User: The target is a DUF4160 domain-containing protein from Acidobacteriota, possibly just one domain of it.

Target sequence: MPTIWRSGGFRFVIWPDDHTPPHIHVVRGDRVVAVVNLAVDGHPISIRVNYGMKRQEMAFALAVVGENNDLFTREWVKIHGKW

Starting nanobody, numbered sequentially along the chain: QVQLVESGGGLVQAGGSLRLSCAASRSGFNIVLMGWYRQAPGKQRELVADIFFVGNTEYADSVKGRFTIARDNAKNTAYLQMNSLKPEDTAVYYCNALSYKGGIDELWGQGTQVTVSS

Backbone model:
Amino acid sequence: MPTIWRSGGFRFVIWPDDHTPPHIHVVRGDRVVAVVNLAVDGHPISIRVNYGMKRQEMAFALAVVGENNDLFTREWVKIHGKW
Amino acid sequence: QVQLVESGGGLVQAGGSLRLSCAASRSGFNIVLMGWYRQAPGKQRELVADIFFVGNTEYADSVKGRFTIARDNAKNTAYLQMNSLKPEDTAVYYCNALSYKGGIDELWGQGTQVTVSS
């Protein structure tokens, strides 16, 4: 699977056969631990689902997505053609 | 480096309201999570409420429906509106924040006394 970013023991992944709205899978080990919607079209970053990450872990993941939203959005478009 | 400046608090009668404020010296996206914990004499410090920069909130069961947390990311400030106060809400309230700069740092305010009299 194309990992587009690694930080703090997490991988940030875009699935090539997924669909809109644009989102990032947050993966630890072999498990998806959260899904975060990217900021697009005036919609802010939001938590789509949290699969049990603790408060500090979710804060870290959100910070990474916020810092890299432009990169992640560009990677989404490369893979899916649009959002 | 990042400092939290708290304001609000004081003495209020049961059923009254107070609003706490906590300002961080960094931008809102670098302050990922802001909130309050409280500690009453002889008790452990407990989460009251917190809010991520993306707007998601969490509340202690004991304050749900009475307290509301909000944040203004442009001002790097969180607000805790405390309505329908009870004597059981009497505690020192500590602002807490998670700051991101390559990693997560936890920050605490100096604490603000809230006293609810009957």
């Amino acid at each position: 699977m194309p990992t587009i970013w690694r930080s703090g023991g997490f991988r940030f992944v875009i699935w090539p056969d997924d669909h809109t709205p644009p989102h990032i899978h947050v993966v630890r080990g072999d498990r998806v631990v959260a899904v975060v919607n990217l900021a697009v079209d005036g919609h802010p970053i939001s938590i789509r689902v949290n699969y049990g990450m603790k408060r500090q872990e979710m804060a870290f993941a959100l910070a990474v997505v916020g810092e890299n939203n432009d990169l992640f959005t560009r990677e989404w478009v490369k893979i899916h053609g649009k959002w | 480096q990042v400092q939290l400046v708290e304001s609000g608090g004081g003495l209020v009668q049961a059923g009254g309201s107070l609003r706490l404020s906590c300002a961080a010296s960094r931008s809102g996206f670098n302050i990922v999570l802001m909130g309050w914990y409280r500690q009453a004499p002889g008790k452990q410090r407990e989460l009251v409420a917190d809010i991520f920069f993306v707007g998601n909130t969490e509340y202690a069961d004991s304050v749900k429906g009475r307290f509301t947390i909000a944040r203004d990311n442009a001002k790097n400030t969180a607000y805790l509106q405390m309505n329908s106060l009870k004597p059981e809400d009497t505690a020192v309230y500590y602002c807490n924040a998670l700051s991101y700069k390559g990693g997560i740092d936890e920050l605490w305010g100096q604490g603000t006394q809230v006293t609810v009299s009957s």

Advisor: All structures and binding effects here come from computation, not measurement.

User: Is the N30R candidate predicted to bind more tightly than the starting nanobody?

Advisor: Yes, more tightly, so it becomes the current lead. In the binder's CDR1, Asn30 has no steady contact, while the longer Arg30 just reaches target Gly66. Binder Phe52 also gains contact with target Ile47 and Arg55, and binder Glu58 with Arg55. Arginine's own touch is so light that the benefit may be indirect.

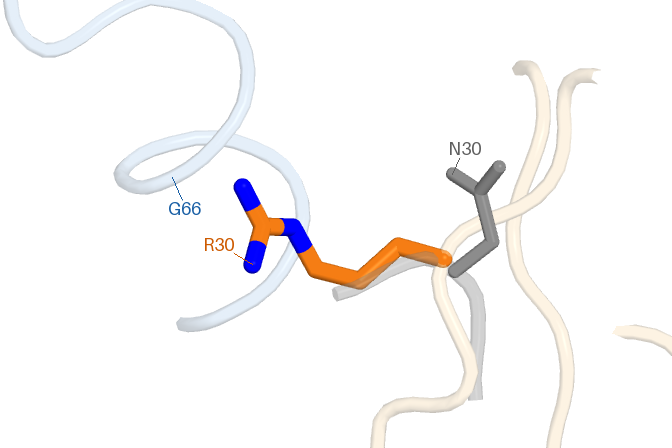
N30R beside target Gly66, with the old side chain in gray, the new one in orange and the target in blue. These views use one predicted model apiece and draw its polar contacts as dashes; the text follows the consensus of the predictions, so the two can differ.

User: Judge N56G/G102V against the current lead: does predicted binding drop?

Advisor: Yes, it drops sharply. Binder Asn56 in CDR2 rests against Ile47 on a target strand, and glycine gives that up. In CDR3, Gly102 grazes target Phe60, but valine makes no lasting contact, and binder Ile104 leaves target Ala59. Lost packing or an altered loop shape could be responsible.

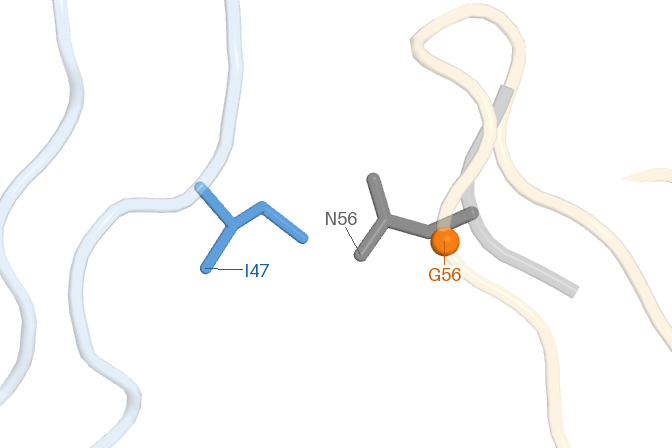
N56G, shown with target Ile47.

User: Which direction does predicted binding move with L33F?

Advisor: Far downward. Binder Leu33 in CDR1 lightly touches Arg55 on a target helix. With phenylalanine, the complex cannot be placed reliably, so its contacts are unknown. A rigid ring may be too bulky for this spot.

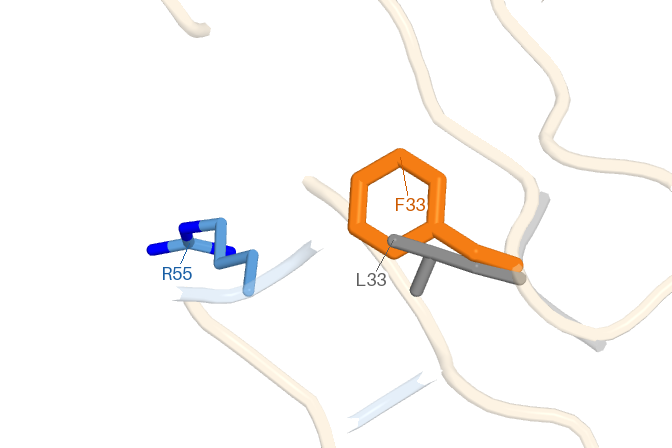
L33F, shown with target Arg55.

User: Should D50N bind more tightly than the current lead?

Advisor: No, it is predicted to bind far less tightly, with no dependable binding mode. Binder Asp50 in CDR2 forms a salt bridge with target Arg55. Asparagine is nearly the same size but neutral, which suggests that the negative charge matters here.

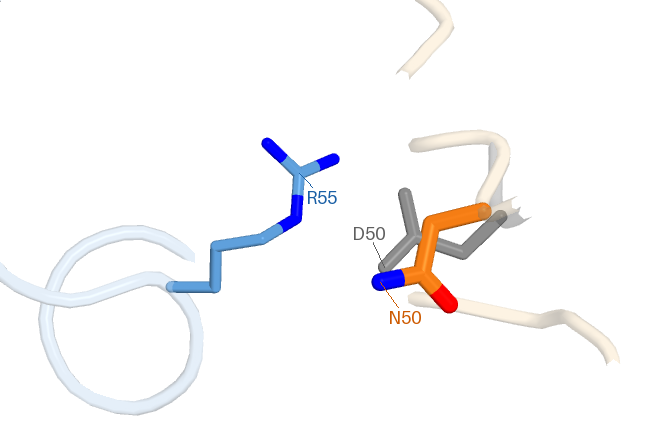
D50N laid onto the earlier design's pose, with target Arg55.

User: Does modelled binding drop with V32F/E58W?

Advisor: Yes, steeply. Binder Val32 in CDR1 sits against target Ala59 and Ala63, while Glu58 in CDR2 makes a salt bridge with target Arg55. The candidate's placement is uncertain. Alanines let a partner approach a helix closely, so phenylalanine may crowd it, but tryptophan also adds bulk and removes a charge. The effects cannot be separated.

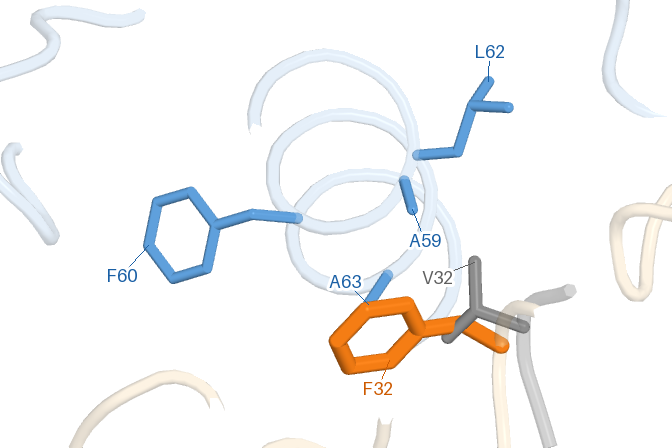
V32F, shown with target Ala59, Phe60, Leu62 and Ala63.

User: Which way does F53W/I104W move predicted binding?

Advisor: Strongly downward. Binder Phe53 in CDR2 leans on target Leu62, and Ile104 in CDR3 covers target Ala59 and Phe60. With tryptophan at both positions, no trustworthy arrangement emerges. The side chains stay hydrophobic, so size or shape is the likelier problem, at either site or both.

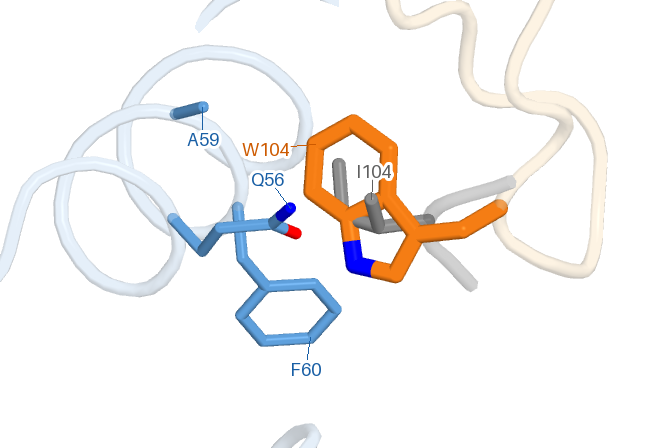
I104W, shown with target Gln56, Ala59 and Phe60.

User: Is F52D/Y100F expected to bind more tightly than the current lead?

Advisor: No, much less tightly. Binder Phe52 in CDR2 spans target Ile47, Arg55, Met58, Ala59 and Leu62. Aspartate gains a salt bridge to Arg55 but otherwise keeps only Ala59. In CDR3, Tyr100 lies along target Phe60, Ala63 and Val64 and hydrogen-bonds to Glu67; phenylalanine lacks the hydroxyl and retains only Phe60. Neighboring contacts shift too. The new charge pair apparently cannot offset the combined losses.

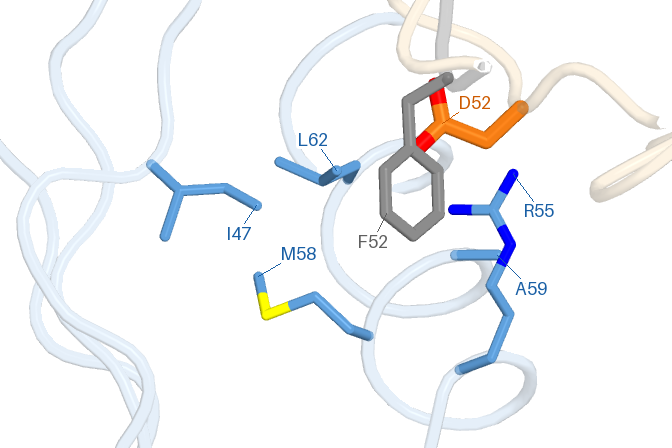
F52D, shown with target Ile47, Arg55, Met58, Ala59 and Leu62.

User: Judge Y100V/G102F: does computed binding fall?

Advisor: Yes, it falls a long way, and the docking is unreliable. Both changes are in the binder's CDR3. Valine has neither the reach of Tyr100 along the target helix nor its hydroxyl for target Glu67. Phenylalanine replaces the flexible Gly102 near target Phe60. Either could plausibly disturb the loop's fit.

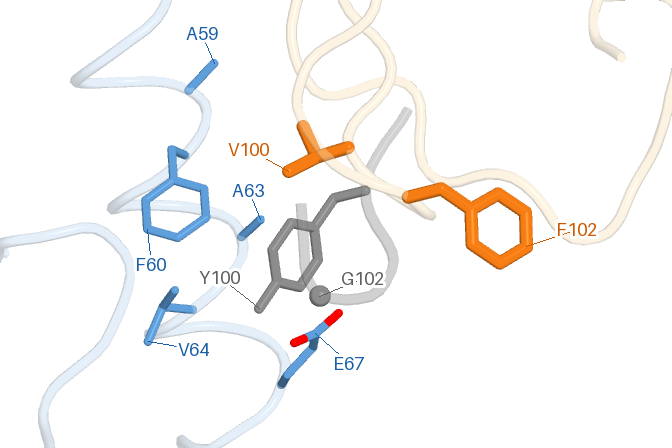
Y100V/G102F, shown with target Ala59, Phe60, Ala63, Val64 and Glu67.

User: Where does predicted binding go with F52L/E106K?

Advisor: Upward, and this becomes the current lead, with N30R retained. Binder Leu52 keeps hydrophobic contact with target Arg55, Ala59 and Leu62, while releasing Ile47 and Met58. In CDR3, Glu106 has no steady partner, whereas lysine brushes target Gln56. Binder Asn56 gains hydrogen bonds to Arg55, including one involving backbone, though Ile104 loses target Ala59. The smaller leucine may let CDR2 settle around Arg55, but neither change can be credited alone.

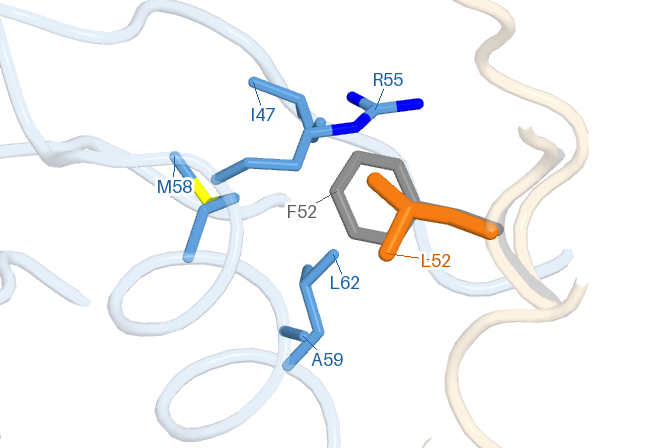
F52L, shown with target Ile47, Arg55, Met58, Ala59 and Leu62.

User: Does L33N/K101S bind more tightly than this lead in the predictions?

Advisor: No, less tightly. Binder Leu33 now nestles against target Arg55, whereas asparagine only skims Arg55 and Ala59. CDR3 position 101 has no steady contact as lysine or serine, and binder Ile104 loses target Gln56. Leucine's hydrocarbon may suit arginine's aliphatic stem better than a short amide does, though the serine could also contribute.

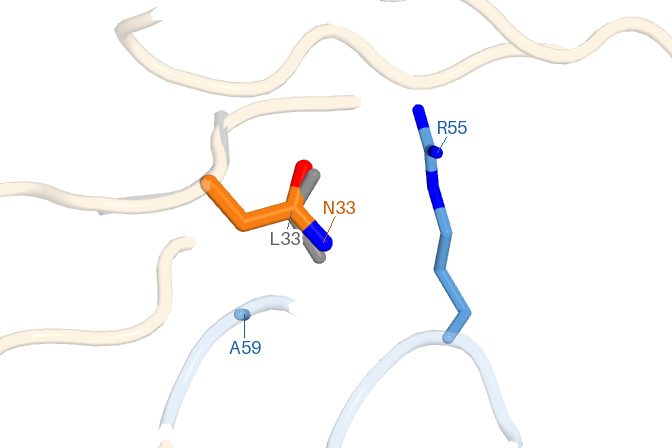
L33N, shown with target Arg55 and Ala59.

User: Does predicted binding drop with L33Q/K106S?

Advisor: Yes, heavily, leaving no credible placement. Glutamine puts a polar group where binder Leu33 meets target Arg55, and serine is probably too short to keep the light touch of binder Lys106 on target Gln56. A preference for leucine at 33 fits, but this pair does not isolate it.

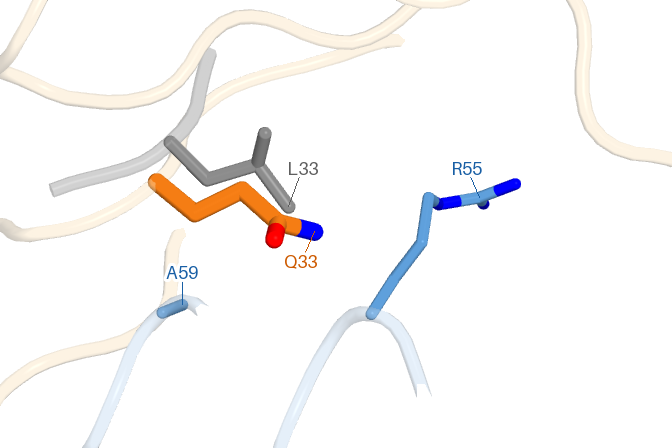
L33Q, shown with target Arg55 and Ala59.

User: Which direction does modelled binding take with D50Q/E58G?

Advisor: Steeply downward, with the complex poorly defined. Binder Asp50 and Glu58 both form salt bridges with target Arg55, and this candidate removes both charges. Given D50N, losing Asp50 could be enough, so this says little about Glu58.

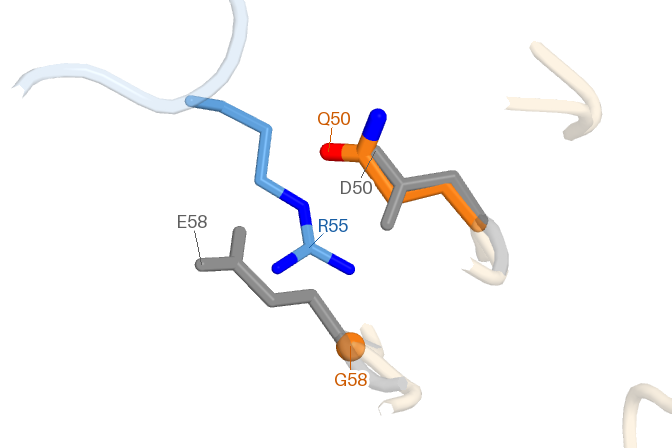
D50Q/E58G laid onto the earlier design's pose, with target Arg55.

User: Is R30Y/F53H predicted to bind more tightly than the current lead?

Advisor: No, far less tightly. Binder Arg30 grazes target Gly66 and Glu67, while tyrosine lies against Ala63 instead. Binder His53 still meets target Leu62, as phenylalanine does. The contacts do not explain so large a loss. Removing a positive charge near Glu67, or putting a more polar ring against Leu62, might contribute.

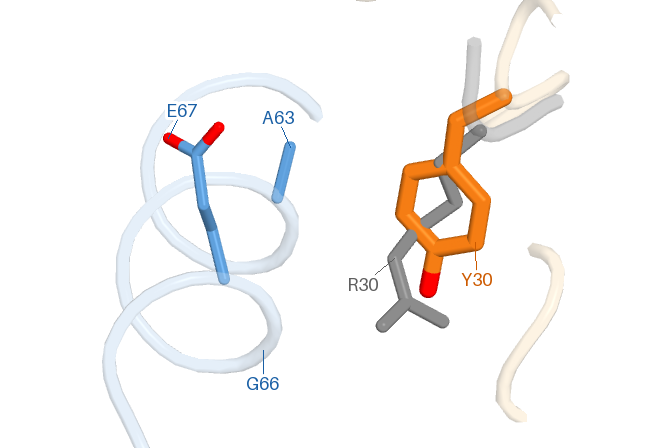
R30Y, shown with target Ala63, Gly66 and Glu67.

User: Judge L33N by itself: does expected binding drop?

Advisor: Yes, it drops. Asparagine keeps only a faint touch on target Arg55. Binder Leu52 also loses target Leu62, and binder Leu98 and Ile104 lose target Gln56. This change could therefore account for the L33N/K101S result, and Leu33 seems to help seat the neighboring loops.

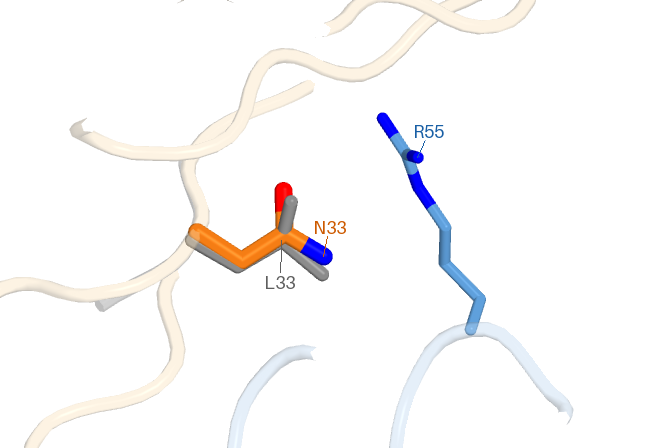
L33N, shown with target Arg55.

User: Which way does computed binding move with E58K?

Advisor: Nowhere much; it stays about flat, and the current lead is kept. Binder Lys58 still lies against target Arg55 but cannot form glutamate's salt bridge. Even reversing the charge is tolerated, so this bridge appears far less important than the one from binder Asp50.

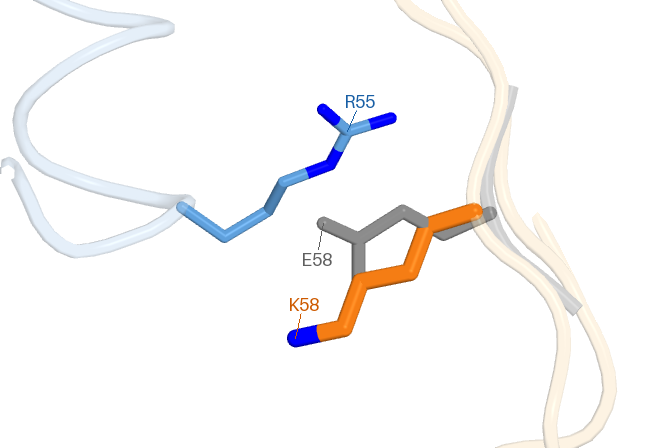
E58K, shown with target Arg55.

User: Should V54F/G102M bind more tightly than the current lead?

Advisor: No, predicted binding is much weaker, and the binder's position is in doubt. Its CDR2 residue Val54 fits among target Ile45, Ile47 and Leu62, where phenylalanine may be too large. Methionine replaces binder Gly102 near target Phe60. Every candidate replacing that glycine so far fares badly, but always alongside another change.

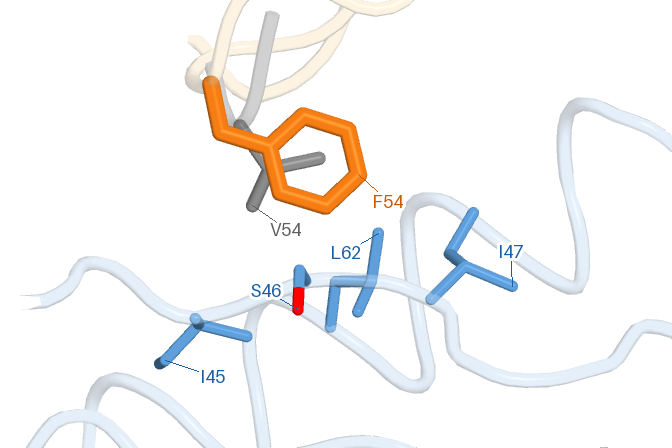
V54F, shown with target Ile45, Ser46, Ile47 and Leu62.

User: Does predicted binding drop with N56D/G103Q?

Advisor: No, it climbs, making this the current lead. Binder Asp56 keeps asparagine's contact with target Ile47 and the backbone hydrogen bond to Arg55, while the other hydrogen bond to Arg55 becomes a salt bridge. CDR3 position 103 has no steady contact as glycine or glutamine. Adding charge without changing size is the likelier explanation, although an effect of glutamine on the loop cannot be excluded.

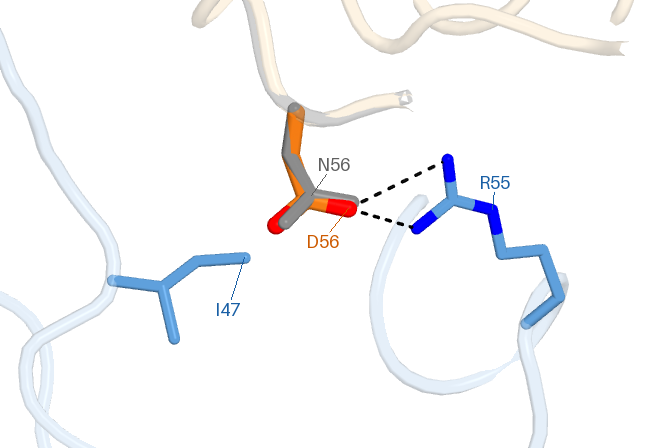
N56D, shown with target Ile47 and Arg55.

User: Which design is best overall?

Advisor: The one carrying N30R/F52L/N56D/G103Q/E106K. It is predicted to bind far better than the starting nanobody, with a confidently modelled interface.

Final sequence: QVQLVESGGGLVQAGGSLRLSCAASRSGFRIVLMGWYRQAPGKQRELVADILFVGDTEYADSVKGRFTIARDNAKNTAYLQMNSLKPEDTAVYYCNALSYKGQIDKLWGQGTQVTVSS

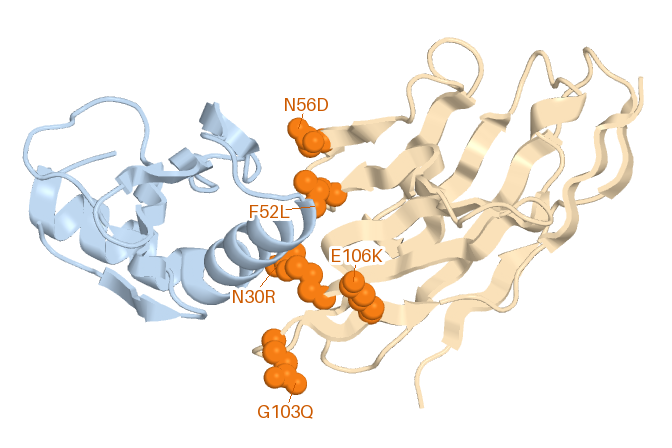
The whole final complex, with the target pale blue, the binder pale orange and side chains that differ from the start as orange spheres.

User: What does this target want from a binder?

Advisor: The predictions favor negative charge around target Arg55. Binder Asp50 looks essential, and Asp56 adds a salt bridge in the best design, whereas position 58 tolerates lysine. At binder position 33, leucine does better than the aromatic or polar replacements tried.

Around that center, they favor hydrophobic side chains of fitting size. Binder Val32 meets target Ala59 and Ala63, Leu52 meets Arg55, Ala59 and Leu62, Phe53 meets Leu62, and Val54 meets Ile45 and Leu62. In CDR3, Leu98 and Ile104 cover target Gln56, with Ile104 also reaching Phe60. Binder Tyr100 supplies a ring for target Phe60, Ala63 and Val64 and a hydroxyl for Glu67. At the binder's edge, Arg30 is favored over asparagine despite little direct contact.

The clearest things to avoid are neutralizing Asp50 and swapping Leu33 for phenylalanine or asparagine. Larger rings at binder positions 32, 53, 54 and 104, aspartate at 52, and replacing Tyr100 or Gly102 also look unfavorable in the predictions, though that evidence comes only from paired changes.